One isoleucine stands out on our target, a GNAT family N-acetyltransferase: it sits in a loop where all three helices of a 73-residue minibinder converge. Everything said here about structure and binding comes from computational prediction, not measurement.

Target: MSTTPHSTSSVPQHPALAPGDELVHTTPDDPRAKPVLDDLVREYDERYRDLFPGSAADEVYRYPVEHFSAPEGTFLLLLRDGEAISAGAFMRLDPSTIELKRIWTRSDHRGEGLARVIVAELEAEAARRGAERIVLSTGPRQPEAVRLYLRLGYTPQFDVDADPATVGIHCFEKAVTA

Starting binder: MLSLEELIEIFSEIMKAARERGEPPTLEERKAFRRLNQEIMKRLKNERVSESIYRKIMRLFFAYILDSGAGAS

Modelled complex:
């Protein structure tokens, strides 16, 4: 009963949620965020190692915690049994614009629609904070991110039919709806 | 018209300035990165470049993408 497709969390993005799952707005220095950030570093290092001789750690950990804390931003965790299984963040770029960052789903839970749950909550939080626009950038070796944002109604600022390697930086934007 | 090397240097200097502030790139800086990316990628399509220049460009872009990454899995 608690896991049926018709439970309270089962708008199409909810089938992967279980009873007791929690969405928690927190900060990057929350101990529960460390596995998220470590796994992001590992995955970026694996995808880009042939082009980037250092580690992604310097980039992933670069911003002060307060850029991902209320009121300027947030670090959102989806917790199951106290562990993060999906996450995402945003920071404020100016009074009307929020940038999404650090969207992540643990490898054993990919393909279940959890990133959609995360982005939907980040969009709702951005709206509550009065943002008018959400922006983001991703890379040519993250085709699953491109597919996600297209599905979620983000407008690509690049030719979606072009070879990703010829696009370089893949920028998206979306207007915030109340 | 700026040379490819001048476009690369401008990209690098804007990133360096943002990092020295300890702040994310401003909205205007993000617009500049988008225009520079488009122009640099157009030049790469139309000009022969050494492998070392190509890798320098890709390292700059991927440093920016990792900084701004909103990758979903």
């Amino acid at each position: 009963m608690s896991t049926t497709p018709h439970s309270t969390s089962s708008v199409p993005q909810h089938p992967a949620l279980a009873p007791g799952d929690e969405l928690v707005h927190t900060t990057p220095d929350d101990p529960r965020a460390k596995p998220v950030l470590d796994d992001l570093v590992r995955e970026y290092d694996e995808r880009y190692r042939d082009l980037f001789p250092g580690s992604a750690a310097d980039e992933v950990y670069r911003y002060p915690v307060e850029h991902f804390s209320a009121p300027e931003g947030t670090f959102l965790l989806l917790l199951r049994d106290g562990e993060a299984i999906s996450a995402g963040a945003f920071m404020r770029l100016d009074p009307s614009t929020i940038e999404l960052k650090r969207i992540w789903t643990r490898s054993d839970h990919r393909g279940e629609g959890l990133a959609r749950v995360i982005v939907a909550e980040l969009e709702a939080e951005a709206a509550r904070r009065g943002a008018e626009r959400i922006v983001l950038s991703t890379g040519p070796r993250q085709p699953e991110a491109v597919r996600l944002y297209l599905r979620l109604g983000y407008t690509p600022q690049f030719d979606v039919d072009a070879d990703p390697a010829t696009v370089g930086i893949h920028c998206f934007e979306k207007a915030v709806t109340a | 018209m700026l040379s490819l090397e001048e476009l690369i240097e401008i990209f690098s200097e804007i990133m360096k300035a943002a990092r020295e502030r300890g702040e994310p790139p401003t909205l205007e800086e993000r617009k500049a990165f988008r225009r520079l990316n488009q122009e640099i990628m157009k030049r790469l399509k139309n000009e022969r470049v050494s492998e070392s220049i190509y890798r320098k460009i890709m390292r700059l872009f991927f440093a920016y993408i990792l900084d701004s990454g909103a990758g979903a899995s």

Each step modifies the parent sequence, the best design so far. Substitutions are always in the binder.

## Step 1: R19V

Arg19, in helix 1, forms a salt bridge with target Glu59 but lies against the like-charged Arg62. Would R19V hurt binding?

Result: No real effect is predicted, so the parent sequence stays. Val19 only grazes Arg62; losing an attraction and a repulsion together may balance out.

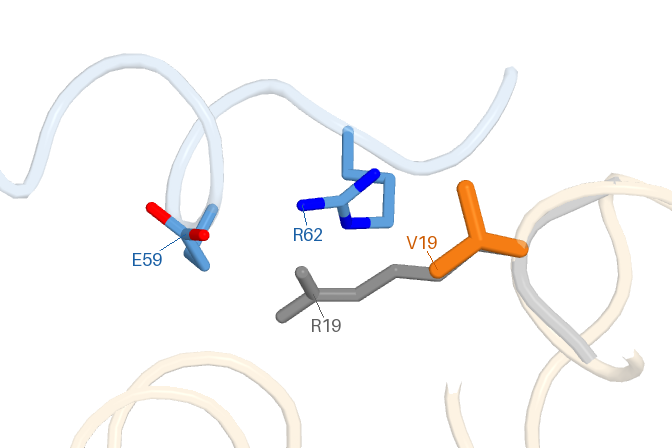
R19V near target Glu59 and Arg62, with the old side chain gray, the new one orange and target residues blue. Only one of the repeated predictions is pictured each time, with dashes for its possible hydrogen bonds; some don't hold up in repeat predictions, and the text doesn't count them.

## Step 2: A72P

Ala72, in the binder's tail, rests on target Ile103 and Ala145. Where does A72P stand relative to the parent sequence?

Result: Ahead in predicted binding, and it is carried forward. Pro72 lies against target Glu43 instead, and its ring may usefully stiffen the tail.

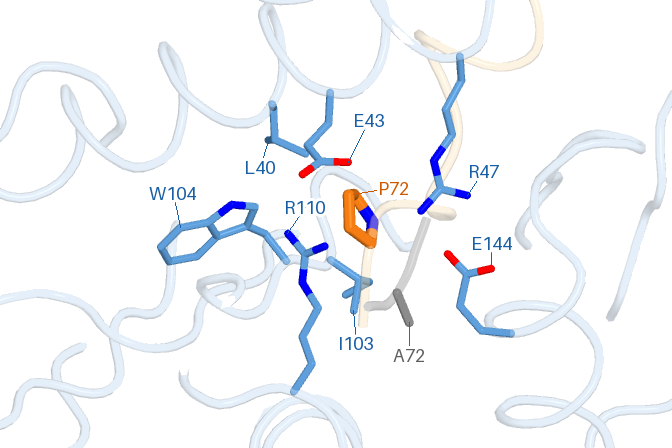
A72P near target Glu43, Ile103 and Trp104.

## Step 3: A70H

The backbone of tail residue Ala70 hydrogen-bonds to target Tyr44, Ser137 and Gln142. Following A70H, how does the binder compare?

Result: It is predicted to bind better, and His70 is kept. The ring nestles among target Leu100, Ile103, Leu136 and Thr138 and hydrogen-bonds to Tyr149, probably filling space that alanine leaves empty.

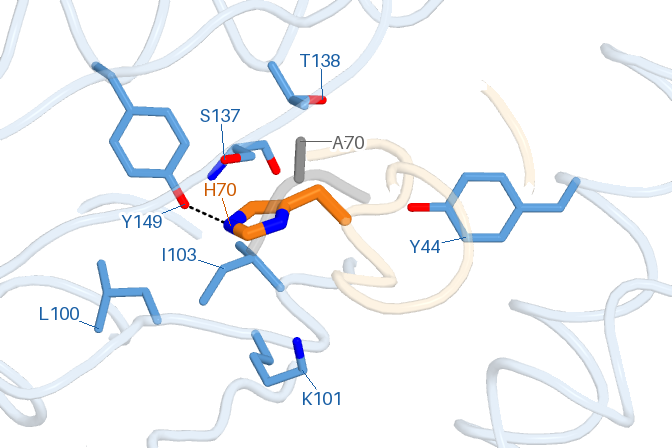
A70H among target Leu100, Ile103 and Tyr149.

## Step 4: D67E, H70P

Asp67, ending helix 3, bonds to target Tyr63 and Lys101, while His70 fills its pocket. Would we anticipate weaker binding from D67E with H70P?

Result: Yes, much weaker binding is predicted. Glu67 lacks the Lys101 salt bridge, Pro70 touches only Tyr44, and the tail loses backbone bonds to target Arg102, Ile103 and Thr105. Proline may distort the tail here, though neither substitution is isolated.

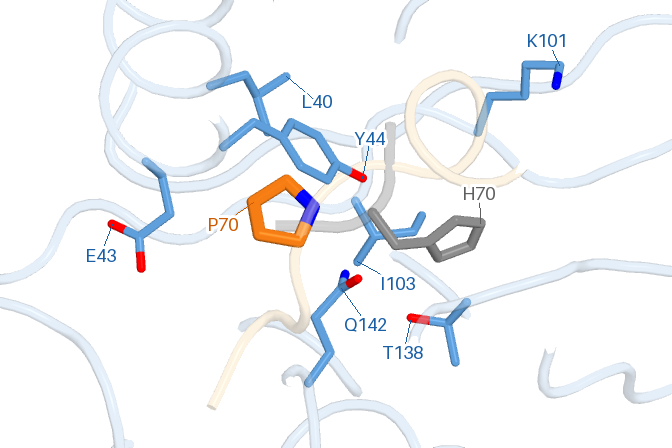
H70P near target Tyr44, Ile103 and Thr138.

## Step 5: F11Y, N37D, M41L, Y64F

Phe11, Asn37 and Tyr64, one from each helix, surround that central isoleucine, target Ile169. Asn37 also bonds to its loop's backbone, and Met41 touches target Thr166. Are F11Y, N37D, M41L and Y64F together an improvement or a regression?

Result: A large predicted regression, with no reliable placement of the binder. Aspartate cannot donate asparagine's hydrogen bonds, which makes it one suspect among the four.

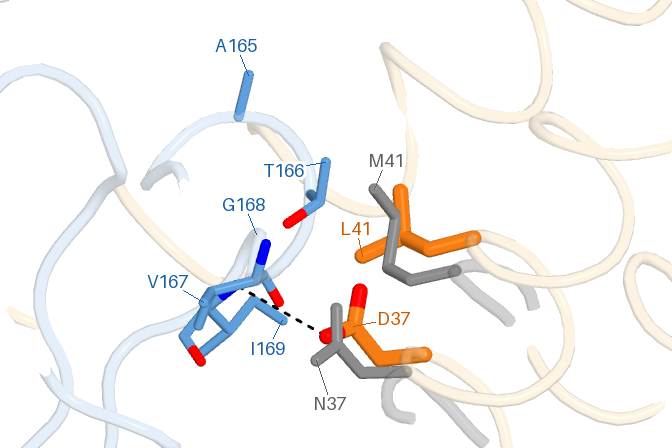
M41L and N37D beside target Thr166, Val167 and Ile169.

## Step 6: F62L, D67M, H70E, P72A

In helix 3, Phe62 touches target Tyr48 and Asp67 pairs with Lys101. His70 occupies its pocket, and Pro72 meets target Glu43 and Arg110. Would F62L, D67M, H70E and P72A hurt?

Result: Yes, they are predicted to hurt badly. Leu62 gains aromatic neighbors and Ala72 returns to Ile103, but Met67 forfeits the salt bridge and Glu70 loses Leu100, Leu136 and Tyr149. A charge may suit this greasy pocket poorly, though the blame cannot be apportioned.

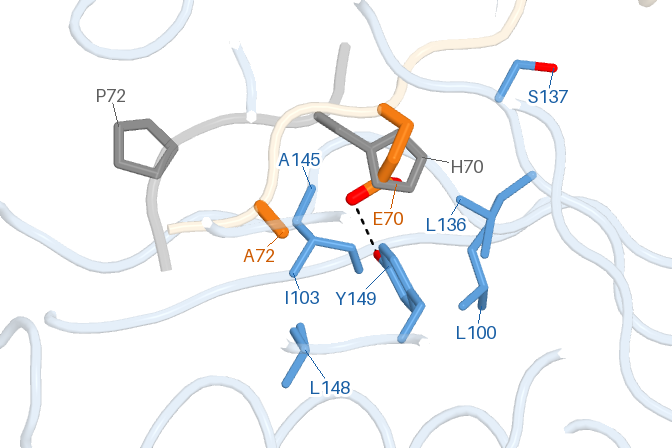
H70E and P72A near target Leu100, Ile103 and Tyr149.

## Step 7: P24E

Pro24, in the loop after helix 1, lies on target Tyr63, His67, Met91 and Leu93. Where does P24E stand?

Result: Far behind the parent sequence in predicted binding, with no trustworthy arrangement of the complex. A flexible, charged side chain probably replaces a rigid ring poorly on this largely nonpolar patch.

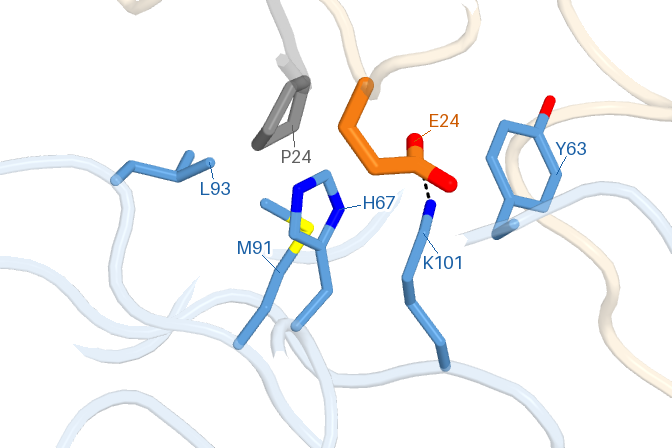
P24E near target Tyr63, His67 and Met91.

## Step 8: P24G, R55L, F61H, I65V

Pro24 covers that same patch. In helix 3, Arg55 brushes target Asp50, Phe61 touches Gly168 and Ile169, and Ile65 spans Thr138, Gly139 and Ile169. How does the binder compare after P24G, R55L, F61H and I65V?

Result: It is predicted to bind far worse. Gly24 offers only a backbone bond to Tyr63, Leu55 finds no lasting partner, His61 loses Gly168, and Val65 falls short of Ile169. Thinner packing in several places plausibly adds up.

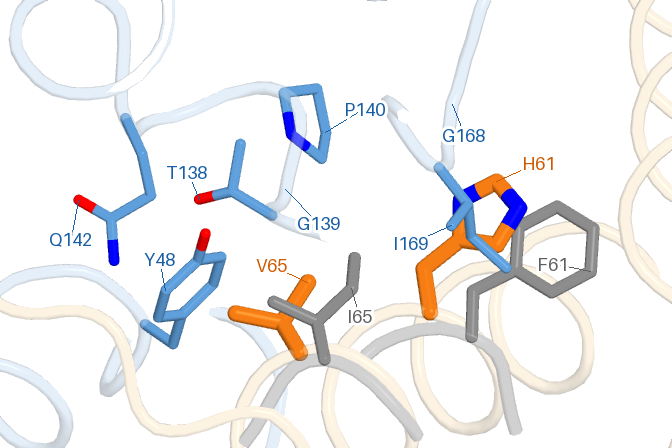
I65V and F61H near target Thr138, Gly139 and Ile169.

## Step 9: L66I, S73V

Leu66, in helix 3, sits among target Tyr44, Phe52, Ala56 and Glu59, and the terminal Ser73 bonds to Thr105 through its backbone. Would we anticipate weaker binding from L66I with S73V?

Result: No, the prediction is better binding, and both are carried forward. Ile66 keeps most of its neighbors and adds a backbone bond to target Arg102, while Val73 reaches Ala115, Glu144 and Leu148. New nonpolar contact may help, but either substitution could be responsible.

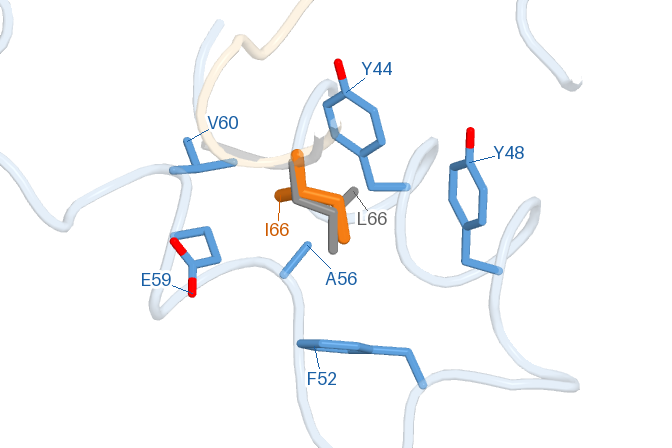
L66I among target Tyr44, Phe52, Ala56 and Glu59.

## Step 10: H70A

His70 now lies against target Leu100, Leu136 and Thr138 and bonds to Tyr149. Is H70A an improvement or a regression?

Result: Neither; it is predicted to perform on par, and His70 stays. Ala70 still touches Leu136 and Tyr149. Histidine's earlier advantage seems to depend on context, perhaps because Val73 now helps hold the tail.

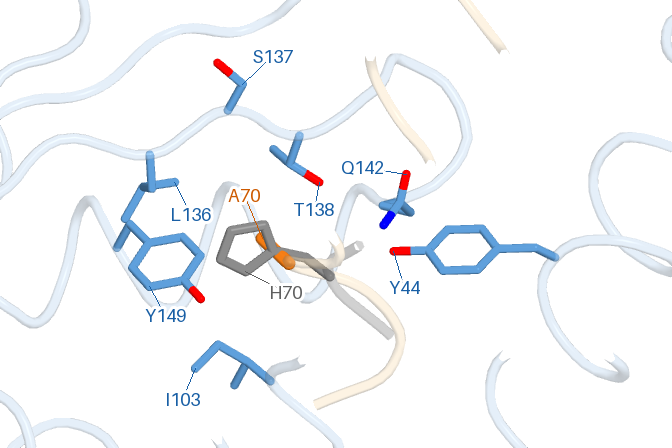
H70A near target Leu136, Thr138 and Tyr149.

## Step 11: D67M

Asp67 sits near the like-charged target Glu59, hydrogen-bonds to Tyr63 and forms a salt bridge with Lys101. Would D67M alone hurt?

Result: Yes, it is predicted to hurt. Met67 keeps contact with Tyr63 and a backbone bond to Lys101. In this setting, the lost polar interactions apparently outweigh any relief from repulsion.

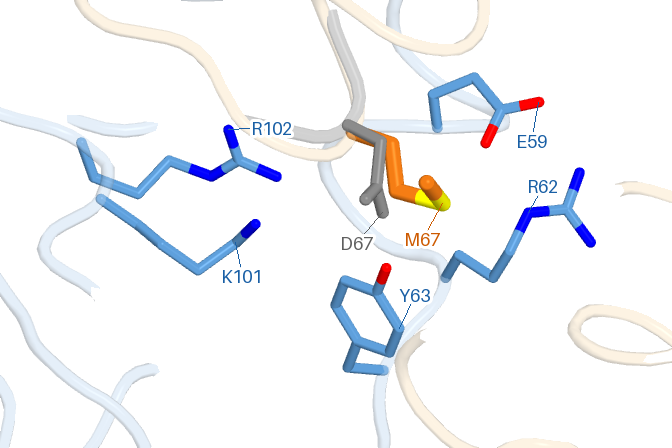
D67M near target Glu59, Tyr63 and Lys101.

## Step 12: S68V

Ser68, at the tip of helix 3, rests against target Ser137. Where does S68V stand?

Result: Far behind in predicted binding. Val68 still touches Ser137, while binder His70 loses Leu100 and Thr138. The contacts hardly explain so large a drop; a branched side chain may crowd the turn into the tail.

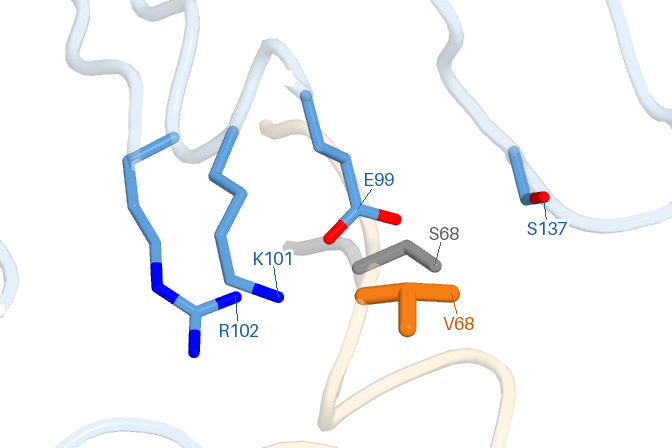
S68V near target Lys101 and Ser137.

## Step 13: N37I, K45L

In helix 2, Asn37 hydrogen-bonds to the backbone of target Val167 and Ile169, while Lys45 has no consistent partner. How does the binder compare after N37I and K45L?

Result: It is predicted to bind far worse. Ile37 touches Ile169 but cannot make those bonds, Leu45 merely skims Thr166, and binder Phe11 slips off Ile169. The missing bonds are the likelier cause, though not tested separately.

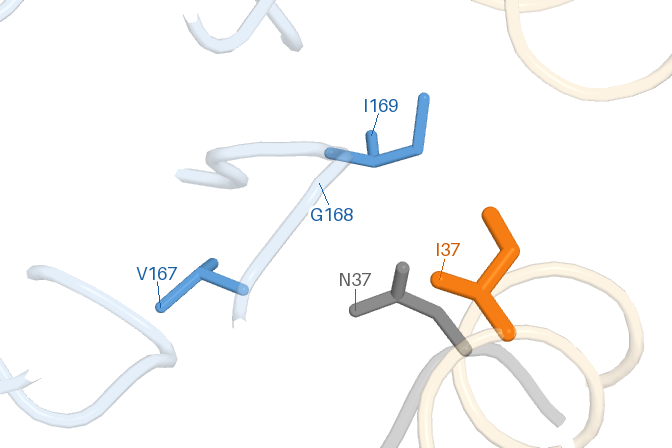
N37I beside target Val167, Gly168 and Ile169.

## Step 14: F61V, F62I, Y64F, D67M

Along helix 3, Phe61 and Tyr64 touch target Ile169, Phe62 meets Tyr48, Leu51 and Phe52, and Asp67 pairs with Lys101. Would we anticipate weaker binding from F61V, F62I, Y64F and D67M?

Result: No, better binding is predicted, and all four are kept. Val61 meets Gly168, Ile62 holds Tyr48 and Phe52, Phe64 stays on Ile169, and Met67 lies on Tyr63. Since D67M alone is unfavorable, its companions presumably compensate, perhaps by seating the helix better.

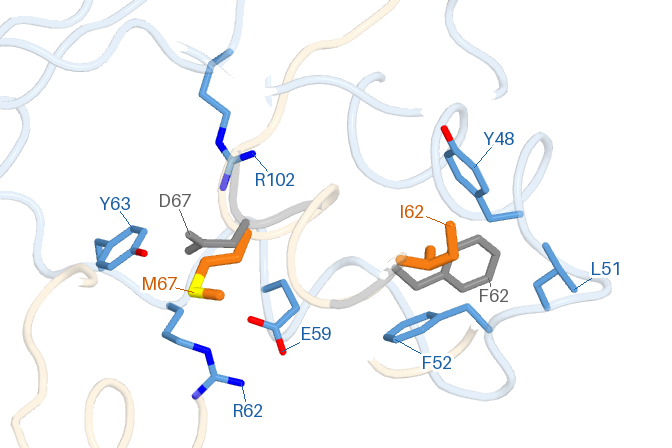
D67M and F62I near target Tyr48, Phe52 and Tyr63.

## Step 15: R19L, G22A, P24H, H70R

Arg19 pairs with target Glu59, loop residue Gly22 grazes Pro64 and His67, Pro24 covers Tyr63 and Met91, and His70 fills its pocket. Are R19L, G22A, P24H and H70R an improvement or a regression?

Result: A large predicted regression, leaving the binder's position uncertain. Losing Pro24 or burying arginine at position 70 could each contribute.

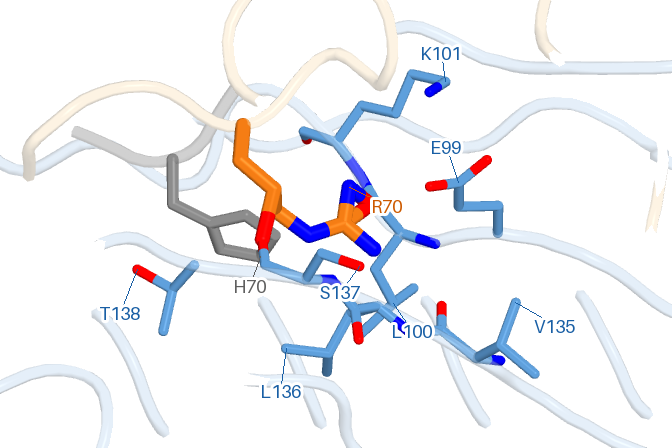
H70R near target Leu100, Lys101 and Leu136.

## What this target wants

The best design comes from step 14 and is predicted to bind far better than the start. It carries F61V, F62I, Y64F, L66I, D67M, A70H, A72P and S73V.

Final binder: MLSLEELIEIFSEIMKAARERGEPPTLEERKAFRRLNQEIMKRLKNERVSESIYRKIMRLVIAFIIMSGHGPV

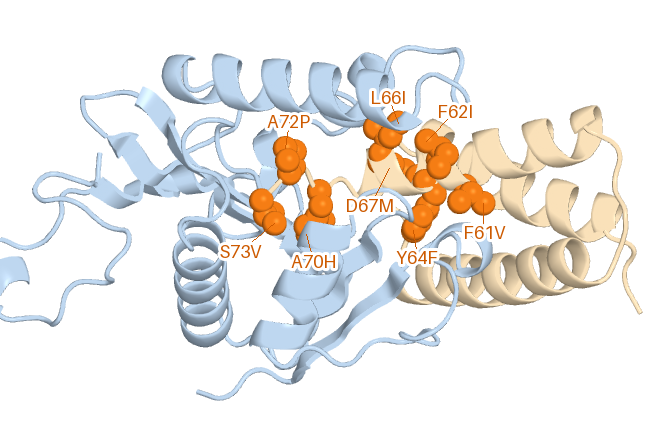
The final complex, with the target pale blue, the binder pale orange and side chains that differ from the start as orange spheres.

The predictions favor proline at binder position 24, against target Tyr63 and Met91, and asparagine at 37, bonding to the backbone of Val167 and Ile169. Every variant replacing either fares far worse, although only P24E is tested alone.

They also favor a nonpolar face on helix 3, with Phe64 and Ile65 on target Ile169, and Ile62 and Ile66 against the aromatic cluster of Tyr44, Tyr48 and Phe52. The favored tail pairs its backbone with target Arg102, Ile103 and Thr105, carrying histidine or alanine at 70, proline at 72 and valine at 73. Arg19 appears dispensable.

The predictions argue against valine at 68 and, less directly, proline or a charge at 70. At 67, they favor methionine over aspartate only alongside the other helix 3 substitutions of step 14.